# Shaping a Minibinder for Translation Initiation Factor IF-3

The target is translation initiation factor IF-3 from the Parcubacteria group, possibly a single domain of it. The binding site spans a largely hydrophobic patch of strands, the neighboring loops and one face of a helix.

Target sequence: MRINHQIKSEKLIVIDETGKSLGILSRENALKAAVEKGLDLLEVNPAANPPVAKILDYGKFEYHQRKAERKIKTIHKNQELKIVRIGLKTSAHDAGVKAGQADKFLQKGHKVKLEIFLRGREKAHRDLAKQKLIEFEKLIKEAHKLDGNAISTPSGWSLMIHK

Starting binder, a helical design of 64 residues: SEYVERLVERAIRSVERALVIVREIRRTGELDKDDVDVVSVSLYKLEALLQLLLAEARARRARQ

This is the structural model for those sequences.
Amino acid sequence: MRINHQIKSEKLIVIDETGKSLGILSRENALKAAVEKGLDLLEVNPAANPPVAKILDYGKFEYHQRKAERKIKTIHKNQELKIVRIGLKTSAHDAGVKAGQADKFLQKGHKVKLEIFLRGREKAHRDLAKQKLIEFEKLIKEAHKLDGNAISTPSGWSLMIHK
Amino acid sequence: SEYVERLVERAIRSVERALVIVREIRRTGELDKDDVDVVSVSLYKLEALLQLLLAEARARRARQ
Repeated sequence: MRINHQIKSEKLIVIDETGKSLGILSRENALKAAVEKGLDLLEVNPAANPPVAKILDYGKFEYHQRKAERKIKTIHKNQELKIVRIGLKTSAHDAGVKAGQADKFLQKGHKVKLEIFLRGREKAHRDLAKQKLIEFEKLIKEAHKLDGNAISTPSGWSLMIHK
Repeated sequence: SEYVERLVERAIRSVERALVIVREIRRTGELDKDDVDVVSVSLYKLEALLQLLLAEARARRARQ
């Protein structure tokens, strides 16, 4: 993100330190407004026409942003993505074993990606594979939620679940 | 396709609605304004990314 004199656009939509829009200002007047308040001008949306800039204390903003990012990374680090894969020809017994693996991952608080992997001519049977993946998901005994519908992949289908 | 462009446009409008709501949250004064400003800046950044995605979708359709 560009800040202060790094901003190149001649005109900006300016949001002041209270969150109020000041409308469209020249870059010079936007910089002047920030300087008069002892604050910085941050180009928050360069793709808008004109770009959007916000007046804020960049030091405080950066500190709070880094703090929030560290908290988010801690959440992701404690939750891993585990993959459980079946094939079109996976037996009911082997599907049961795989469902048990998914149960254990969910019990530990992991996200689980359920995959059905198609090889060679099996790729012609994508509707059957999707149905088999959905049926496999139902074998999982641990309570879980779906992250949407099954997603088509080059090699078959995937379905994301979590506790 | 025109459908994909419309979907991206809907996503942009959803981000703009979220910005309105976050502005209201800030005005209450019940949350730390610097934490709220991090959210606002993140939403502006997301809108910019969606605008770039829309521009790419339009450019691809113009080549077809």

All structures and binding effects here are predictions from computer-modelled interfaces, and none was measured. Every swap is in the binder, and each variant is built on and compared with the best design so far.

## The strand face and its flanking loop

What happens with p.Tyr44Phe, given that the binder's Tyr44, in its second helix, lies against target Val44, Asn45 and Val52? Predicted affinity is much lower, and the starting design stays. No reliable bound arrangement emerges. Only a hydroxyl has been removed, so that group seems to matter, although the contacts do not show why.

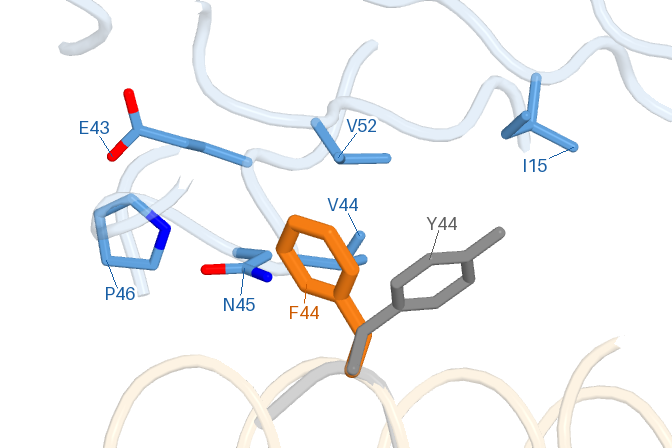
The p.Tyr44Phe swap laid onto the earlier pose, with the old side chain gray, the new one orange, and target residues including Val44, Asn45 and Val52 blue. Only one of the repeated predictions is pictured each time, with dashes for its possible hydrogen bonds; the text goes by what most predictions agree on, which may be fewer bonds.

How does p.Arg26Ala/p.Ser40Glu fare? In the binder's first helix, Arg26 hydrogen-bonds to the backbone of target Glu17 and Thr18, near the like-charged Lys54, while Ser40 in its second helix has no steady partner. The result is a predicted gain, and both swaps carry forward. Ala26 only grazes target Thr18, and Glu40 replaces binder Asp37 in a salt bridge with target Lys54. Better charge pairing may explain the gain, but neither swap is isolated.

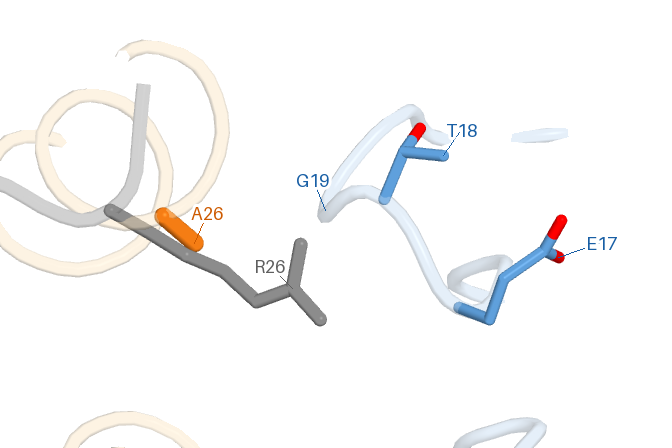
The p.Arg26Ala swap beside target Glu17, Thr18 and Gly19.

Binder Arg27 now hydrogen-bonds to the backbone of target Gly19, and Tyr44 still lies on the strands. What does p.Arg27Leu/p.Tyr44Phe do? It is predicted to be harmful and is dropped. Leu27 merely brushes target Thr18, while Phe44 keeps the tyrosine's partners. The lost hydrogen bond, the missing hydroxyl or both could be responsible.

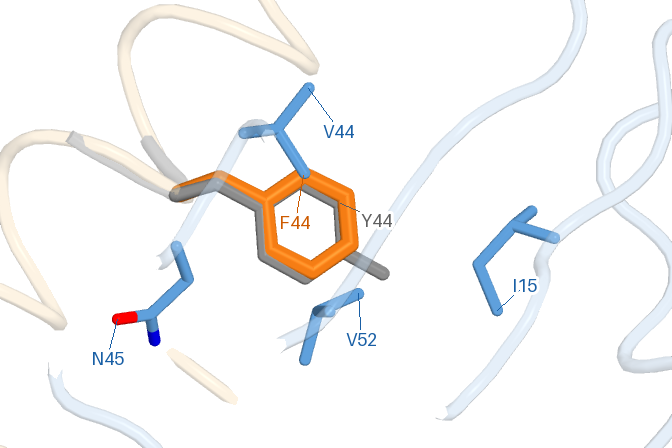
The p.Tyr44Phe swap among target Ile15, Val44, Asn45 and Val52.

What follows from p.Arg23Pro/p.Ala26Leu, where binder Arg23 rests on target Gly19 and Ala26 scarcely reaches target Thr18? A large predicted loss follows, with no convincing docked structure. Proline lacks the backbone hydrogen that a helix needs and may distort the first helix, though the bulkier leucine could contribute.

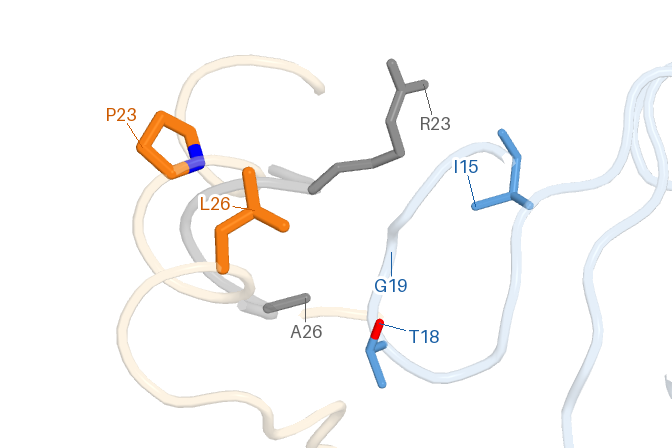
The p.Arg23Pro/p.Ala26Leu swaps laid onto the earlier pose, near target Ile15, Thr18 and Gly19.

## Along the binder's second helix

Binder Asp34 forms a salt bridge with target Lys60 and a hydrogen bond with His64, while binder Tyr44 covers the strand patch. How does p.Asp34Tyr/p.Tyr44Arg compare? Predicted affinity is lower, so the pair is set aside. Tyr34 lies against target Lys60 and His64, and Arg44 retains only target Val44. A charge may suit that patch poorly, but the two effects cannot be separated here.

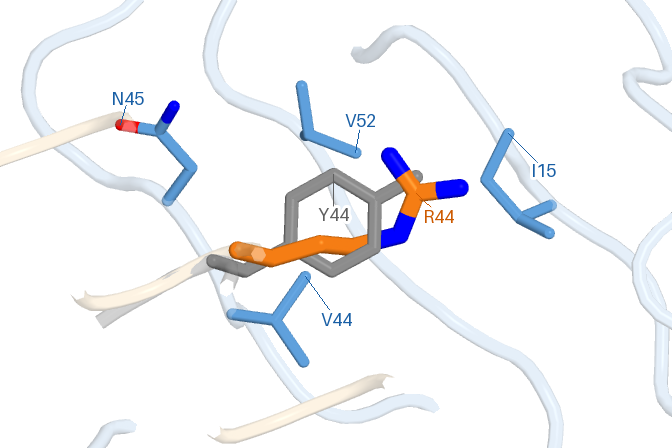
The p.Tyr44Arg swap facing target Ile15, Val44, Asn45 and Val52.

What is the effect of p.Arg23Glu/p.Gln51Met? Binder Arg23 touches target Gly19, while Gln51 touches target Ala47 and hydrogen-bonds to target Asn45 and the Ala48 backbone. The pair is predicted to be harmless, but brings no gain and is not kept. Glu23 still meets target Gly19, and Met51 rests on target Ala47 and Ala48. Nonpolar contact may offset the lost hydrogen bonds.

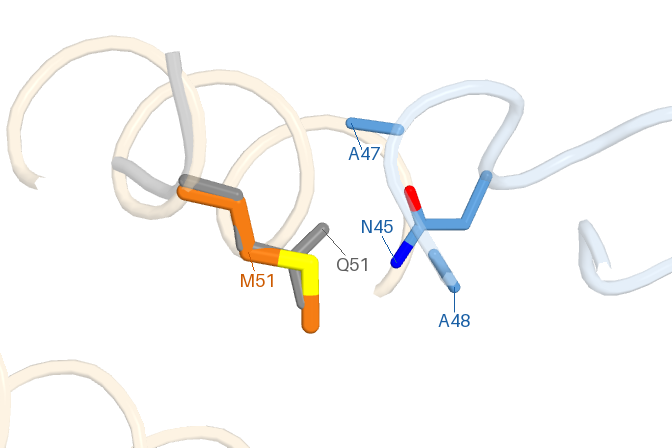
The p.Gln51Met swap beside target Asn45, Ala47 and Ala48.

Binder Val41 sits among target Met1, Val44 and Phe61. What does p.Val41Tyr bring? It brings a large predicted loss, and the binder cannot be placed with confidence. This hydrophobic spot probably has too little room for a ring with a polar tip.

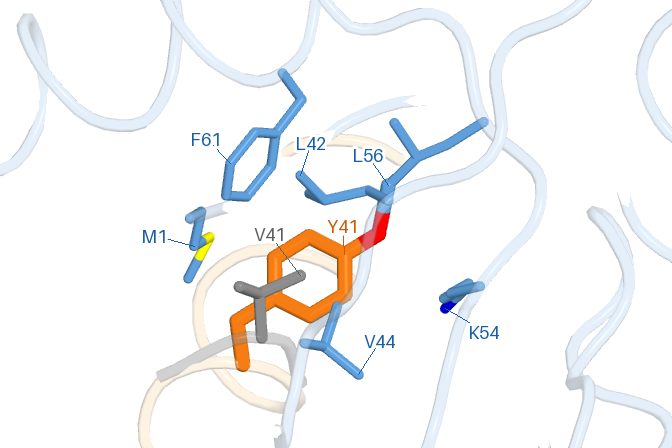
The p.Val41Tyr swap among target Met1, Leu42, Val44 and Phe61.

How does the design respond to p.Asp34Met/p.Glu40Asn, when Asp34 pairs with target Lys60 and Glu40 with target Lys54? Predicted affinity falls, and the best design so far stands. Met34 contacts target Lys60 and His64, but Asn40 hardly reaches Lys54. Giving up two salt bridges is a plausible cause, with the share of each unknown.

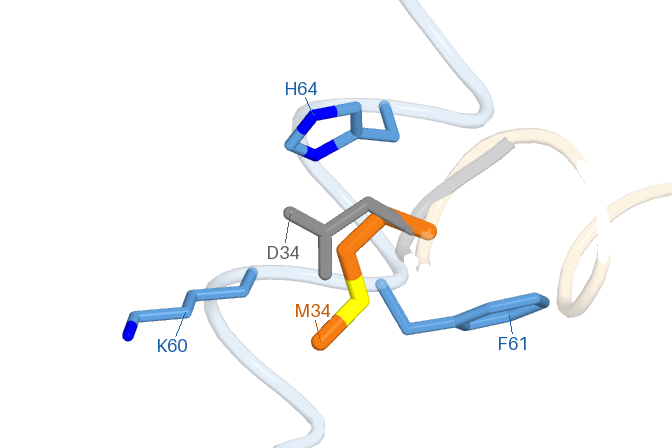
The p.Asp34Met swap near target Lys60, Phe61 and His64.

What about p.Val41Met/p.Ala48Leu, with binder Val41 in its hydrophobic niche and binder Ala48 against target Asn45? Predicted affinity is far lower, and no dependable complex is modelled. Both side chains grow where the helix lies close to the target, so crowding at either is a reasonable guess.

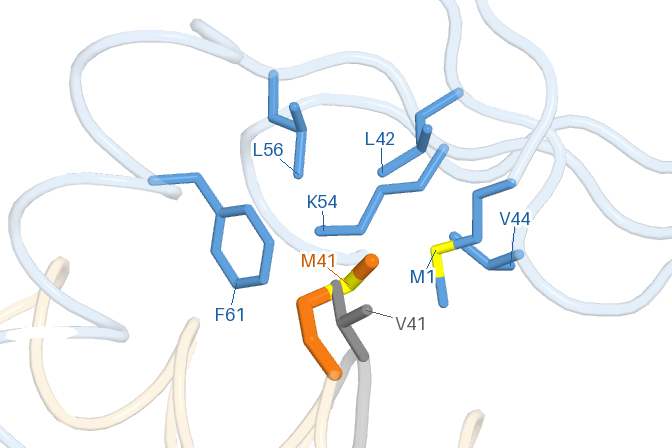
The p.Val41Met swap among target Met1, Leu42, Val44 and Phe61.

Binder Asp37 skims target Lys54, Leu56 and Phe61, and binder Ala48 meets target Asn45. Where does p.Asp37Ile/p.Ala48Gln lead? It is predicted to be very harmful, leaving the binder's placement uncertain. Glutamine may be too large for position 48, or the acid near target Lys54 may matter more than its light contacts suggest.

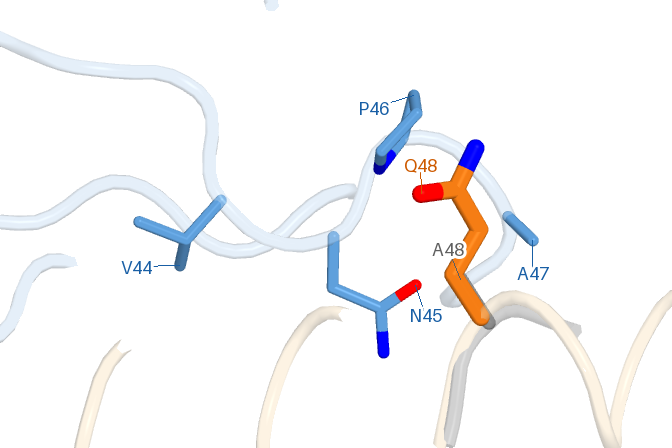
The p.Ala48Gln swap beside target Val44, Asn45, Pro46 and Ala47.

What does p.Ala48Gly do by removing the methyl group that touches target Asn45? Predicted affinity is about the same, and the variant is not adopted. Gly48 makes only faint contact with target Asn45 and Ala47, so the methyl apparently contributes little overall.

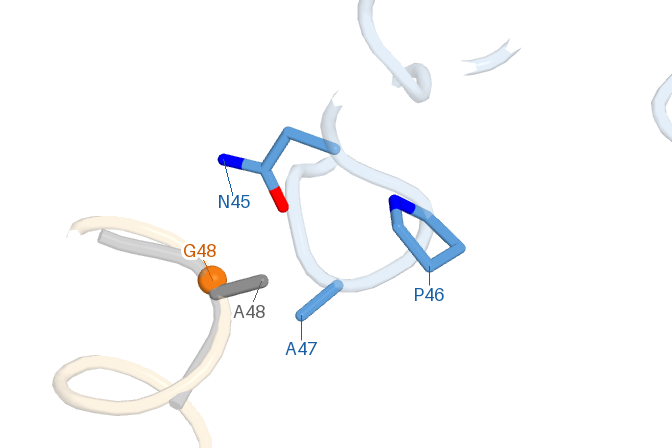
The p.Ala48Gly swap beside target Asn45, Pro46 and Ala47.

## The target helix and the adjoining niche

How does p.Asp34Tyr/p.Ala48Gly perform, given Asp34's polar bonds to target Lys60 and His64 and binder Ala48's contact with target Asn45? Predicted affinity is higher, and this becomes the best design so far. Tyr34 lies against target Lys60 and His64. Binder Val41 adds target Leu42, and Tyr44 trades target Asn45 for Ile15. Because the glycine alone changes little, the tyrosine probably supplies the gain, at least alongside Gly48, perhaps by spreading its ring over the target helix.

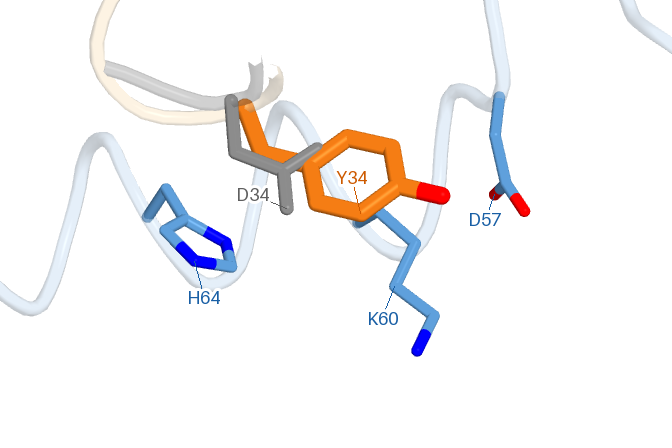
The p.Asp34Tyr swap near target Asp57, Lys60 and His64.

Binder Val38 nestles against target Phe61, His64 and Gln65, while Gln51 hydrogen-bonds to target Asn45. What comes of p.Val38Phe/p.Gln51Trp? The predicted loss is large, and no trustworthy binding mode appears. A ring at position 38 might push the helices apart, though the tryptophan could also be at fault.

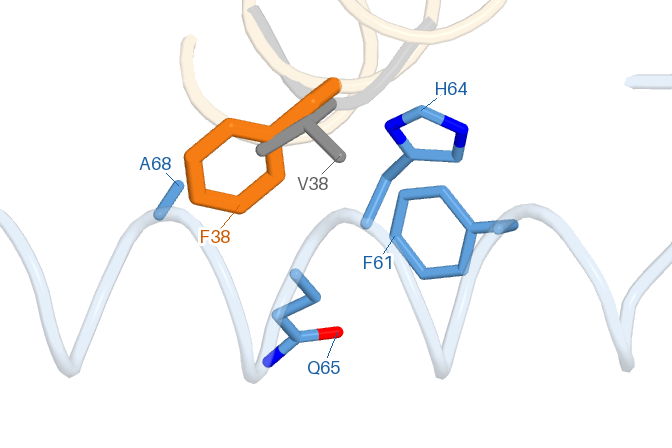
The p.Val38Phe swap facing target Phe61, His64 and Gln65.

With binder Val41 now touching target Met1, Leu42, Val44 and Phe61, how does p.Val41Trp fare? It is predicted to be strongly harmful, and the model settles on no clear complex. As with tyrosine, the ring is probably too big for a space that valine fits.

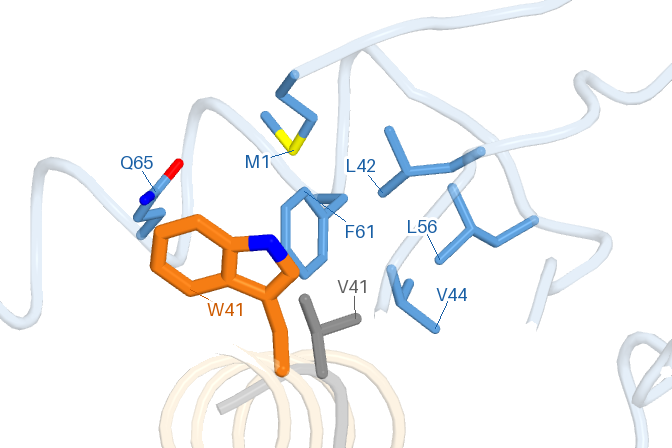
The p.Val41Trp swap among target Met1, Leu42, Val44 and Phe61.

## The loop contacts and the hydrophobic center

What results from p.Arg23Thr/p.Asp35Tyr, where Arg23 hydrogen-bonds to the backbone of target Gly19 and Asp35 just reaches target His64? Predicted affinity drops sharply, and neither swap is kept. Thr23 only brushes target Thr18 and Gly19, while Tyr35 leans on target His64. A looser hold on the loop may contribute, but the contacts do not fully explain so large a loss.

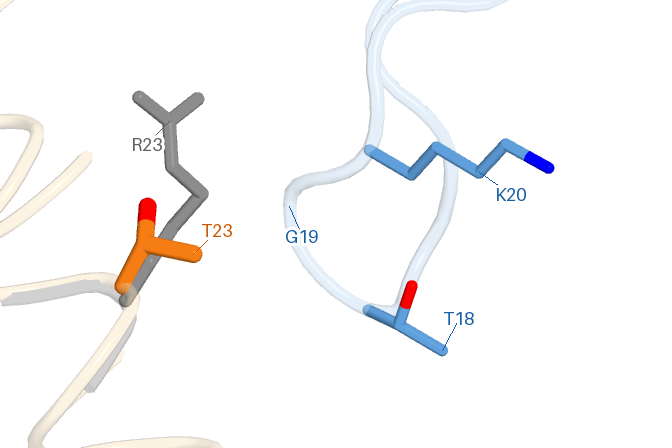
The p.Arg23Thr swap beside target Thr18, Gly19 and Lys20.

Binder Ala26 now has no steady contact with the target. What does p.Ala26Arg, a return to the starting residue, do? It is predicted to be helpful and carries forward. Arg26 rests on target Thr18 and hydrogen-bonds to its backbone, which seems to outweigh the nearby positive charge of target Lys54. This suggests that Glu40 drove the earlier gain from p.Arg26Ala/p.Ser40Glu, although the surrounding design has changed.

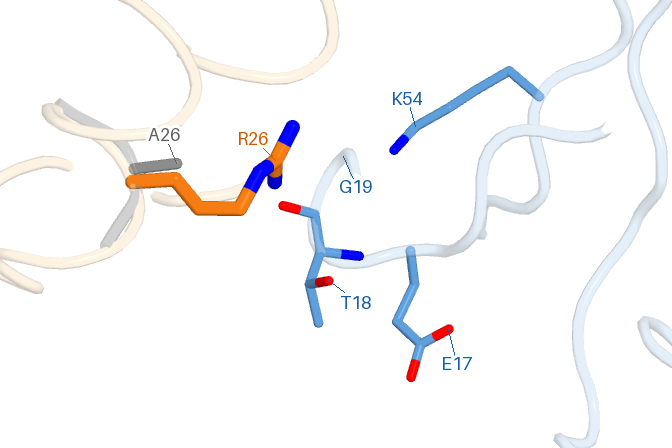
The p.Ala26Arg swap near target Glu17, Thr18, Gly19 and Lys54.

How does p.Tyr44Ala/p.Gln51Ile compare, when Tyr44 covers target Ile15, Val44 and Val52, and Gln51 bonds to target Asn45? The variant shows a large predicted loss. Ala44 reaches only target Val44, and Ile51 touches target Ala47 and Ala48 without the hydrogen bond. Uncovering the strand patch is a likely cause, though the isoleucine may add to it.

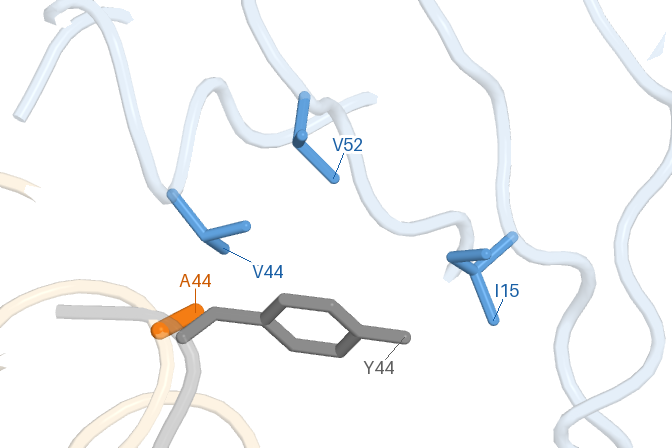
The p.Tyr44Ala swap facing target Ile15, Val44 and Val52.

Binder Arg23 and Asp35 hydrogen-bond to the target's Gly19 backbone and His64, respectively. What is the outcome of p.Arg23Ser/p.Asp35Gly? Predicted affinity is lower, so the best design so far is unchanged. Ser23 has no lasting partner, and Gly35 hardly meets target His64. Both seem too short to keep those bonds, and glycine may also loosen the helix.

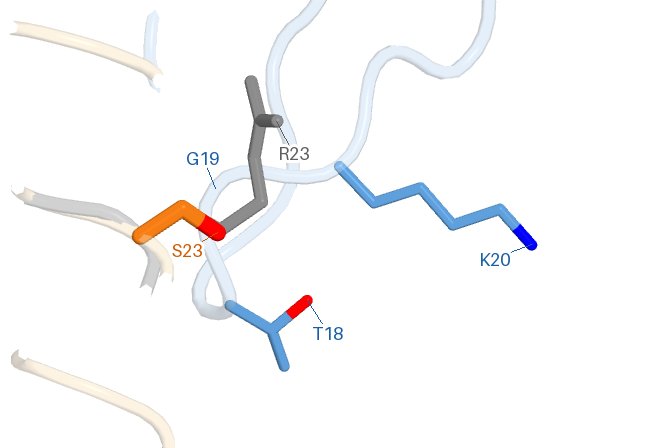
The p.Arg23Ser swap beside target Thr18, Gly19 and Lys20.

What happens with p.Val41Glu/p.Tyr44Arg, at two positions that together touch target Met1, Ile15, Leu42, Val44, Val52 and Phe61? Predicted affinity is much lower, with no credible bound structure. Burying charges against this nonpolar surface is probably costly, though neither swap is tested alone.

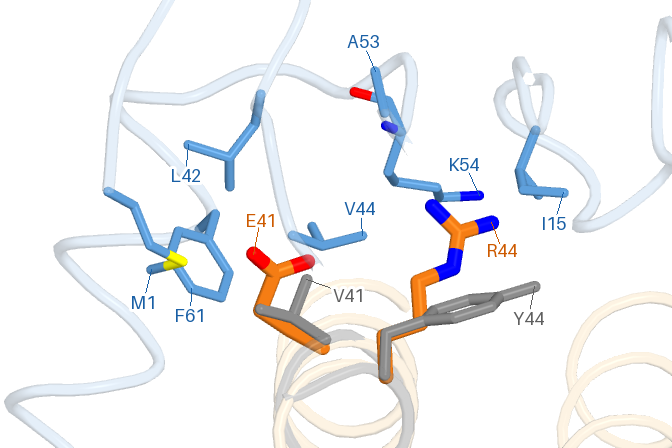
The p.Val41Glu/p.Tyr44Arg swaps laid onto the earlier pose, near target Met1, Ile15, Leu42, Val44 and Phe61.

## The whole interface

The best design overall differs from the start by p.Asp34Tyr/p.Ser40Glu/p.Ala48Gly, with binder Arg26 removed and then restored. Its predicted affinity is far higher than the start's, and its interface is modelled with confidence.

Final sequence: SEYVERLVERAIRSVERALVIVREIRRTGELDKYDVDVVEVSLYKLEGLLQLLLAEARARRARQ

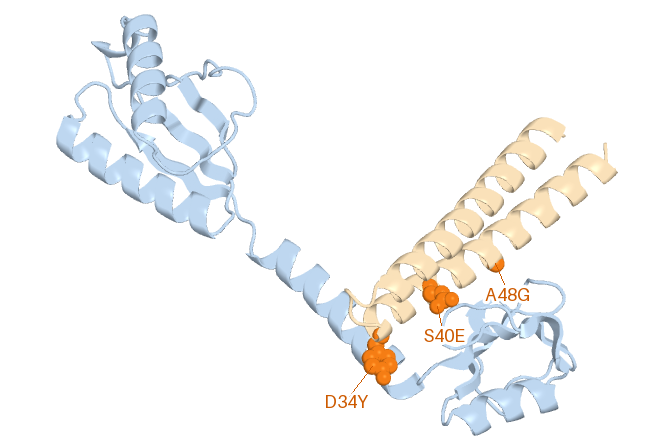
The final complex, with the target pale blue, the binder pale orange and the side chains that differ from the start as orange spheres.

The predictions favor a binder whose second helix supplies a hydrophobic center: a compact valine at 41 among target Met1, Leu42, Val44 and Phe61, and a tyrosine at 44 across target Ile15, Val44 and Val52. Toward the target helix they favor binder Tyr34 and Val38, with Asp35 bonding to target His64. An acid at 40 pairs with target Lys54, while arginines at 23 and 26 reach the backbone of target Gly19 and Thr18. Binder position 48 accepts alanine or glycine. Gln51 bonds to target Asn45, though methionine there is tolerated together with glutamate at 23.

The clearest things to avoid are aromatic rings at 41 and replacing the tyrosine at 44, even with phenylalanine. On the weaker evidence of paired swaps, the predictions also disfavor charges in the hydrophobic center, bulk at 38 or 48, proline in the first helix, and short side chains at 23 or 40.